The binder covered a helical surface of a MerR family transcriptional regulator from Snodgrassella, where hydrophobic side chains lie among arginines and acidic residues. It was a 120-residue nanobody, and a script edited it in rounds, always working from the running best. Every structure and binding outcome here was computed, and none was measured.

Target: MNNIQQDIELSFDDLVRACDNQSSWVLSLIAESVIPATQKPELERYTGYHMAIARRAWRIHRDFDASASATALILQLLDEVEDLRRRG

Starting nanobody: EVQLVESGGGLVQAGGSLRLSCAASGFTSPITMTTWYRQAPGKEREWVAAILLIGITFYADSVKGRFTISRDNSKNTVYLQMNSLKPEDTAVYYCNVETRESRGNFDYYWGQGTQVTVSS

Residues are numbered sequentially along each chain, not by an antibody scheme. Edits always refer to the binder.

## Round 1: I54S + R100H + R103I

Swapped into the starting design, I54S + R100H + R103I impaired predicted binding. Ile54 in CDR2 had rested against the target's Leu77, Leu78 and Val81, while the two CDR3 arginines had formed salt bridges with its Asp79, Glu82 and Asp83. The variant had no reliable pose, so the loss could not be assigned to any one edit.

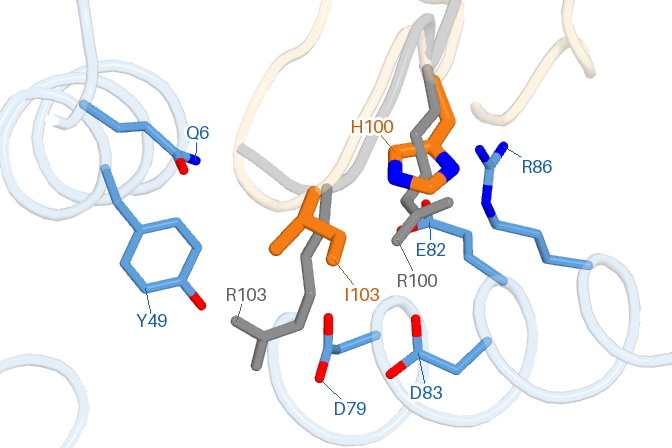
R100H and R103I overlaid on the earlier pose near the target's Asp79, Glu82 and Asp83, with old side chains gray, new ones orange and target residues blue. Here and below, any dashes link polar atoms that lie close in one sampled model; the text goes by what most predictions agree on, which may be fewer bonds.

## Round 2: T32I + L52Y + R100A

T32I + L52Y + R100A hurt modelled binding. Thr32 in CDR1 and Arg100 had both contacted the target's Glu82, and Leu52 in CDR2 its Leu78. Crowding by tyrosine or the loss of charge may have mattered, but the model could not place this variant with confidence.

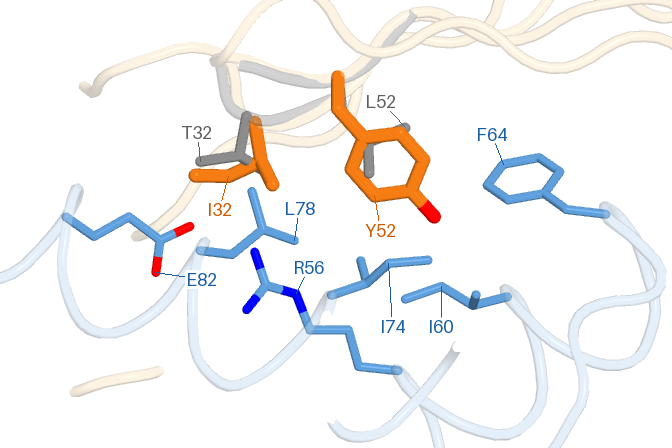
L52Y and T32I overlaid on the earlier pose near the target's Leu78 and Glu82.

## Round 3: L52A + G104F

L52A + G104F weakened predicted binding. The pair shortened a side chain touching the target's Leu78 and put a ring where CDR3's glycine had grazed its Tyr49 and Ala52. No dependable pose emerged to tell the two effects apart.

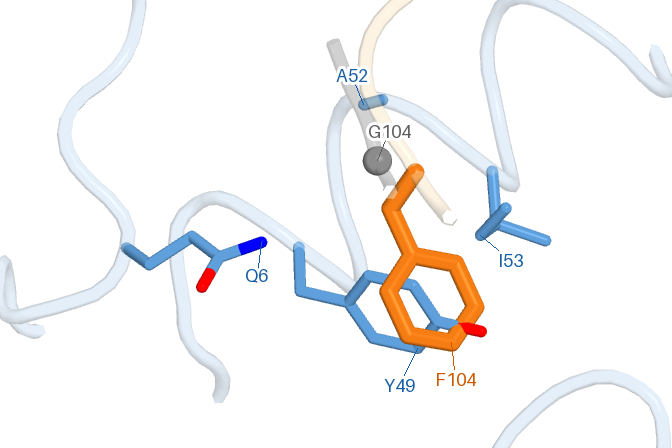
G104F overlaid on the earlier pose near the target's Tyr49 and Ala52.

## Round 4: F58M + Y108D

Here's what F58M + Y108D did: it lowered computed affinity. Two aromatic rings went at once, CDR2's Phe58 from the target's Phe64 and Ile74, and CDR3's Tyr108 from its Arg59. Aspartate might have paired with that arginine, but the pose was too uncertain to say.

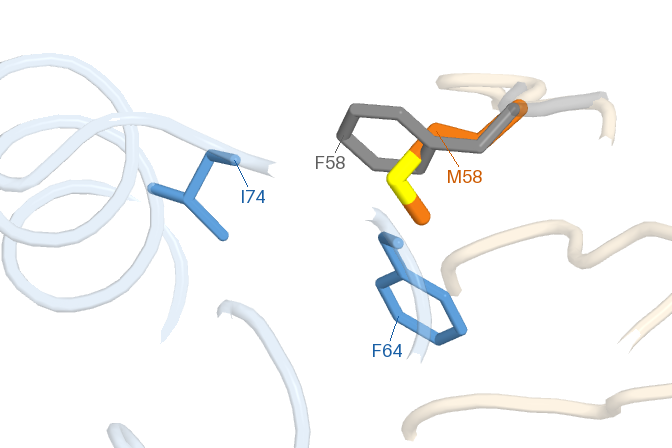
F58M overlaid on the earlier pose near the target's Phe64 and Ile74.

## Round 5: M33I

Once M33I was introduced, the predicted interaction strengthened, giving a new running best. Like methionine, this CDR1 isoleucine lay against the target's Ile60 and Phe64, and its stiffer, branched shape may have suited that hydrophobic patch. The gain came even though the binder's Arg100 and Arg103 lost three salt bridges between them.

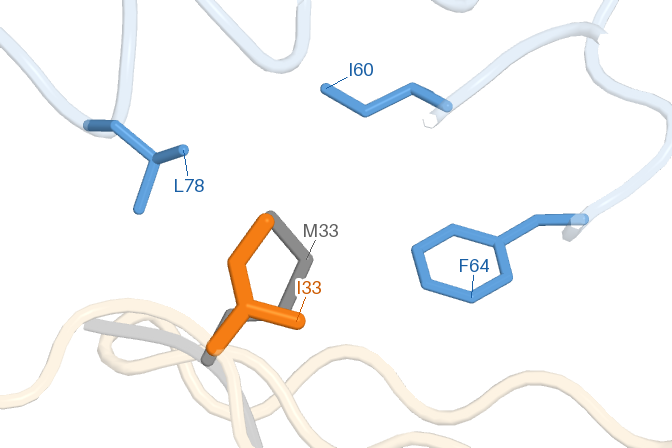
M33I beside the target's Ile60, Phe64 and Leu78.

## Round 6: N96S

I'd call N96S a heavy loser for predicted binding. Asn96 in CDR3 had hydrogen-bonded to the target's Arg59. Serine is shorter and may not have reached, though no trustworthy pose was available to check.

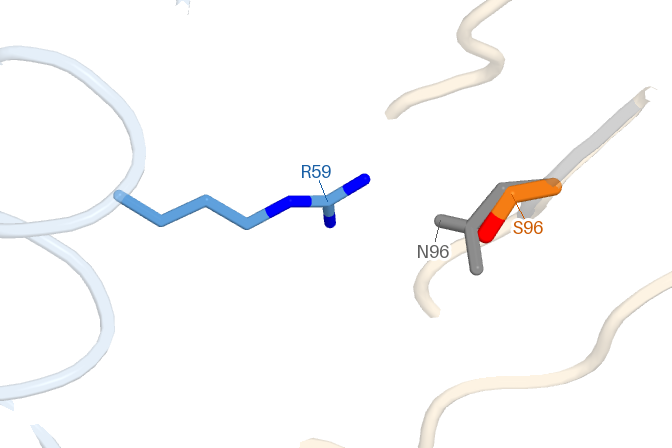
N96S overlaid on the earlier pose near the target's Arg59.

## Round 7: I54L

Swapped into the running best, I54L sharply impaired modelled binding and left the pose uncertain. Isoleucine had nestled against the target's Leu77, Leu78 and Val81. Leucine has the same size but branches farther from the backbone, which suggests that shape mattered here beyond hydrophobicity.

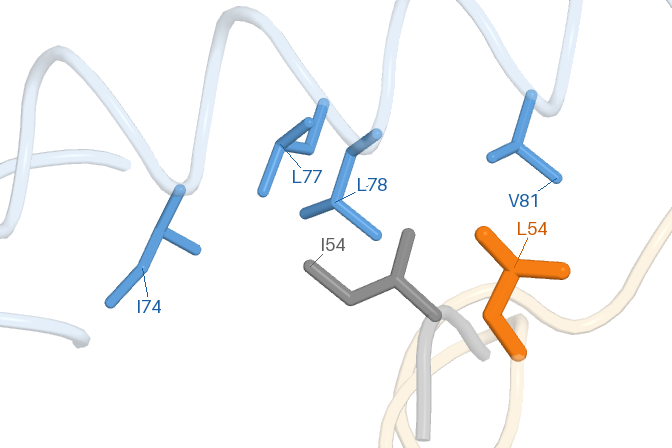
I54L beside the target's Leu77, Leu78 and Val81.

## Round 8: L53I

L53I improved predicted binding and was carried forward. This CDR2 position touched the target's Val81 and Arg85 before and after. Elsewhere, the binder's Arg100 regained its salt bridge to the target's Asp83, while Ile33 lost touch with the target's Ile60. A subtle repositioning is plausible, but the contacts gave no clear explanation.

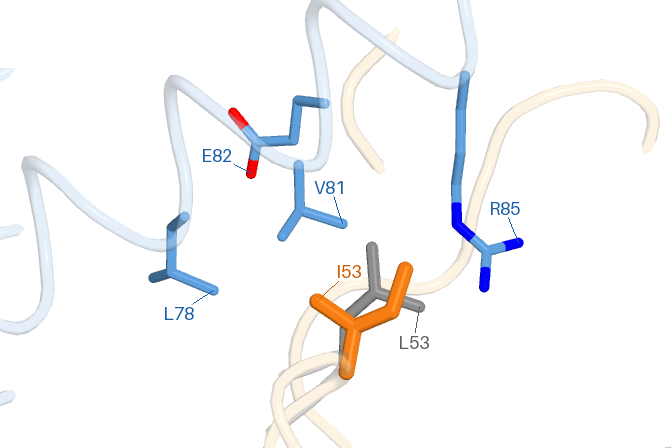
L53I beside the target's Val81 and Arg85.

## Round 9: P30I + T32S

P30I + T32S strengthened computed binding, and both CDR1 edits stayed. Proline had touched the target's Arg85, and isoleucine reached its Glu82 as well. Serine hydrogen-bonded to Glu82, where threonine had only packed. The binder's Glu98 also gained a salt bridge to the target's Arg59. Either edit could have driven the gain.

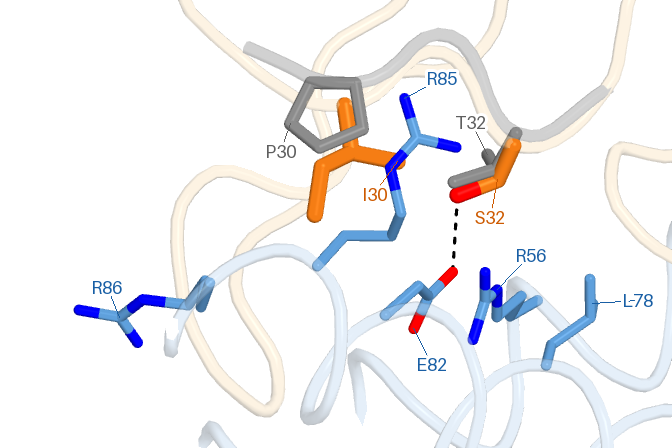
T32S and P30I beside the target's Glu82 and Arg85.

## Round 10: F106I

Here's what F106I did: it lowered predicted affinity. The CDR3 phenylalanine had spanned the target's Ala52, Ile53 and Arg56, and the smaller isoleucine missed Ile53. The binder's Arg100 and Arg103 also lost salt bridges to the target's Asp83, hinting that the ring helped position the loop.

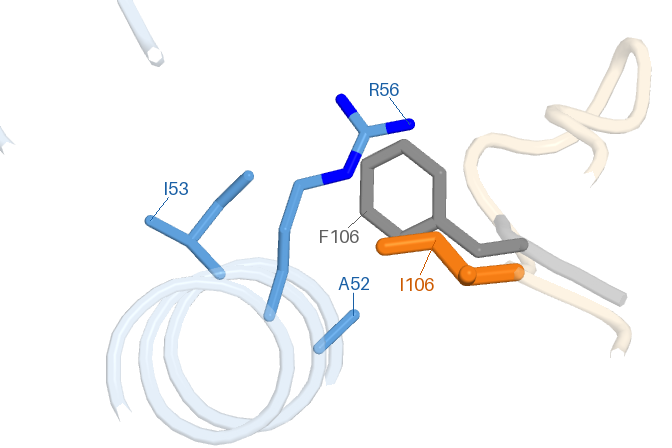
F106I beside the target's Ala52, Ile53 and Arg56.

## Round 11: N96S

Once N96S was introduced into this newer running best, the modelled interaction weakened. Serine made no lasting contact, forfeiting asparagine's hydrogen bond to the target's Arg59. The binder's Glu98 lost its bridge to that arginine too, and its Thr35 left the target's Phe64. Asparagine seemed to support a small network.

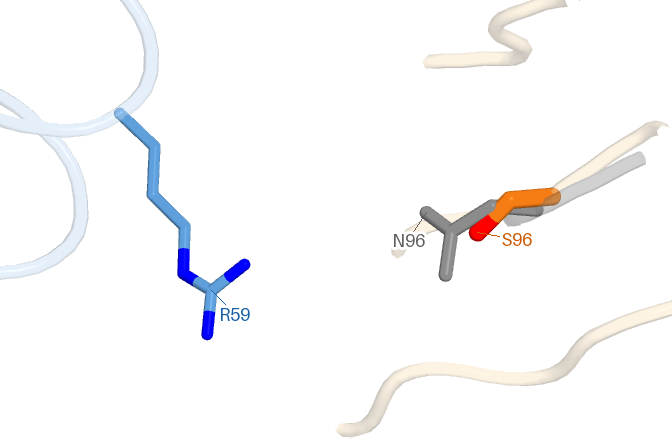
N96S beside the target's Arg59.

## Round 12: G104N

I'd call G104N a loser for predicted binding. Asparagine leaned on the target's Tyr49, which glycine had only brushed. However, the binder's Arg100 lost its bridge to the target's Asp83 and neared the like-charged Arg56. Glycine may have allowed a loop shape that larger residues disturb.

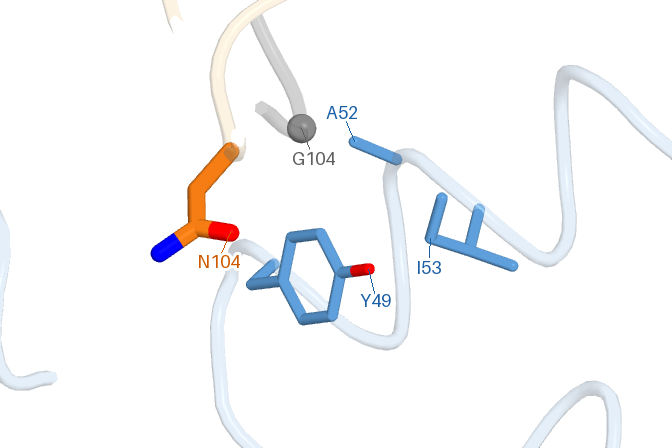
G104N beside the target's Tyr49, Ala52 and Ile53.

## Round 13: I56Y

Swapped into the running best, I56Y impaired computed binding. The CDR2 isoleucine had made no consistent contact, and tyrosine only skimmed the target's Ile74 and Leu77. Meanwhile the binder's Thr35 lost contact with the target's Phe64, so the added bulk apparently cost more than it brought.

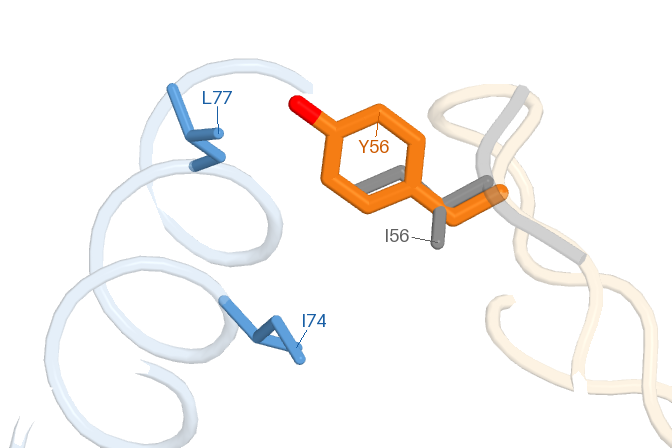
I56Y beside the target's Ile74 and Leu77.

## Round 14: F58L + R100S + D107P

F58L + R100S + D107P improved predicted binding, and all three edits were kept. Leu58 held the target's Phe64 but gave up its Ile74. Arg100 had bridged to the target's Glu82 and Asp83 while sitting near its positive Arg86. Serine hydrogen-bonded to both Glu82 and Arg86, plausibly relieving repulsion.

Position 107 in CDR3 made no lasting contact before or after. The binder's Ser102 gained a backbone hydrogen bond to the target's Arg86, and Arg103 settled against the target's Tyr49. No single edit could take the credit.

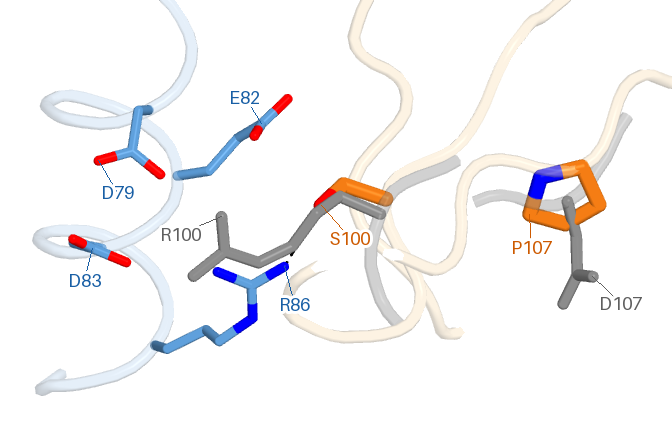
R100S and D107P near the target's Glu82, Asp83 and Arg86.

## Round 15: E98D

E98D weakened modelled binding. Both acids bridged from CDR3 to the target's Arg56 and Arg59, but with aspartate the binder's Ile54 lost contact with the target's Leu78. Perhaps the shorter side chain kept its partners by pulling the binder out of position.

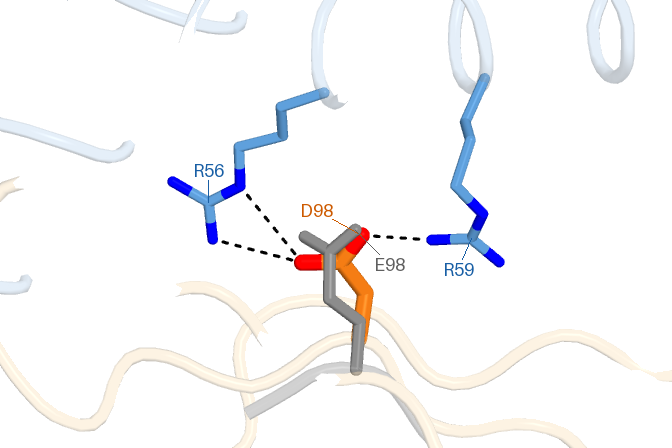
E98D beside the target's Arg56 and Arg59.

## Round 16: N96R + R103K

Here's what N96R + R103K did: it lowered predicted affinity. Arg96 traded the hydrogen bond with the target's Arg59 for a salt bridge to its Asp63. Lys103 still touched the target's Tyr49 and bridged to its Asp79 and Asp83, but lacked arginine's hydrogen bond to Tyr49. The framework's Tyr37 also lost its bond to Arg59. The new salt bridges apparently did not compensate.

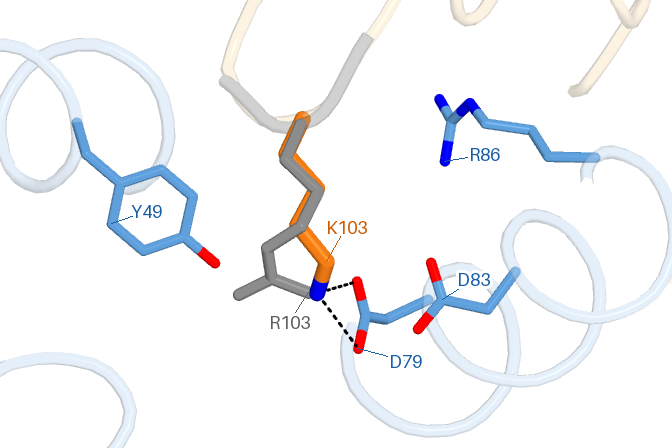
R103K beside the target's Tyr49, Asp79 and Asp83.

## Round 17: I30L + R103P + F106L

Once I30L + R103P + F106L was introduced, the computed interaction weakened greatly. Leu30 kept isoleucine's contacts with the target's Glu82 and Arg85. Pro103 moved from the target's Tyr49 to its Arg56, and Leu106 held none of phenylalanine's contacts. The binder's Ser100 and Ser102 lost their hydrogen bonds too, pointing to a disrupted CDR3, though no edit was isolated.

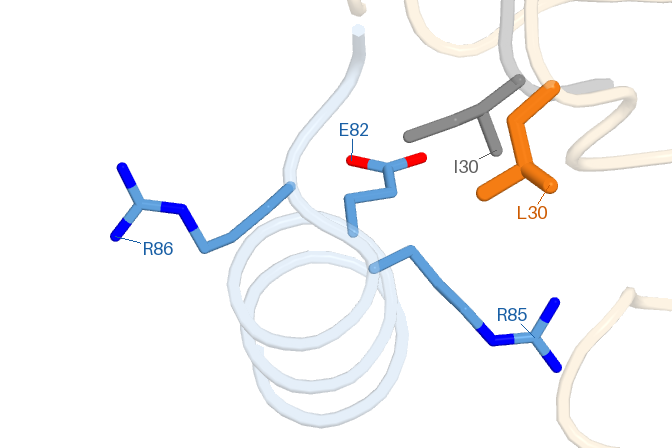
I30L beside the target's Glu82, Arg85 and Arg86.

## Round 18: F106Q

I'd call F106Q a loser for predicted binding. Glutamine touched the target's Arg56 but not its Ala52 or Ile53, and the binder's Ser32 lost a hydrogen bond to Arg56. As with isoleucine and leucine, the replacement seemed unable to cover what the broad ring had.

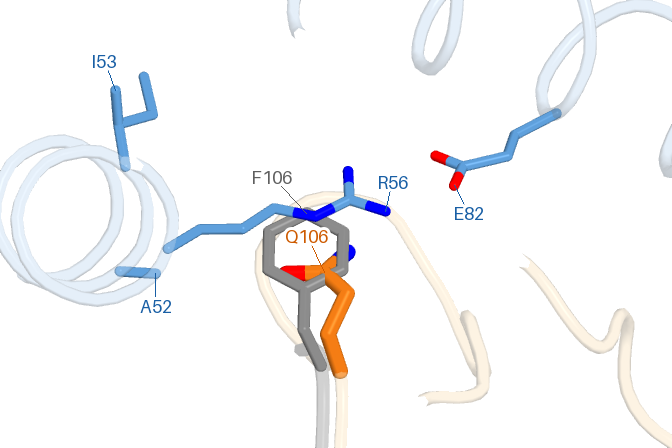
F106Q beside the target's Ala52, Ile53 and Arg56.

## Round 19: T57L

Swapped into the running best, T57L left predicted binding about the same and was not kept. Neither side chain at this CDR2 position made lasting contact with the target, which probably explains the indifference.

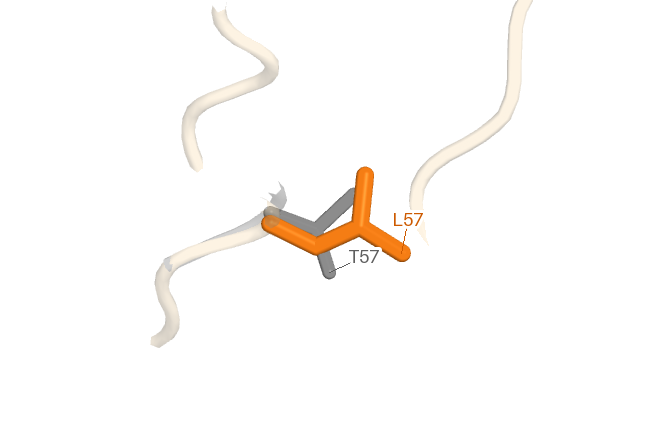
T57L, with no target residue close enough to draw.

## What this target wants

The overall best came from round 14 and carried P30I + T32S + M33I + L53I + F58L + R100S + D107P. It had a confidently modelled interface and was predicted to bind far better than the start.

Final nanobody: EVQLVESGGGLVQAGGSLRLSCAASGFTSIISITTWYRQAPGKEREWVAAILIIGITLYADSVKGRFTISRDNSKNTVYLQMNSLKPEDTAVYYCNVETSESRGNFPYYWGQGTQVTVSS

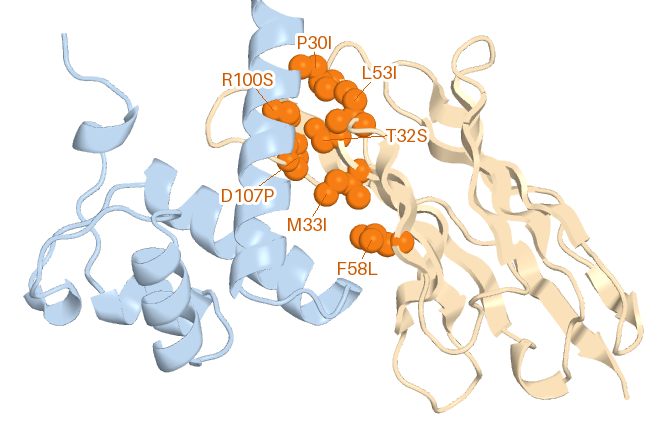
The final complex, with the target pale blue, the binder pale orange and the changed side chains as orange spheres.

The predictions favored well-fitted hydrophobic side chains over the target's Phe64, Leu77, Leu78 and Val81, particularly isoleucine at binder positions 33, 53 and 54. The binder's Trp47, Ala50 and Leu58 also covered Phe64, while its Phe106 supplied a broad ring against the target's Ala52, Ile53 and Arg56.

Around the target's Arg56, Arg59 and Asp63, they favored polar partners with enough reach: the binder's Asn96 and Glu98, alongside its unedited Tyr37. Near the target's Glu82 and Arg86, small hydrogen-bonding serines at binder positions 32 and 100 appeared to suit the mixed charges, although both arrived with other edits.

The predictions argued against shortening the binder's Asn96 or Glu98, swapping Ile54 for leucine, removing the ring at 106, or adding bulk at 56 or 104. Extra salt bridges alone were no sign of stronger predicted binding.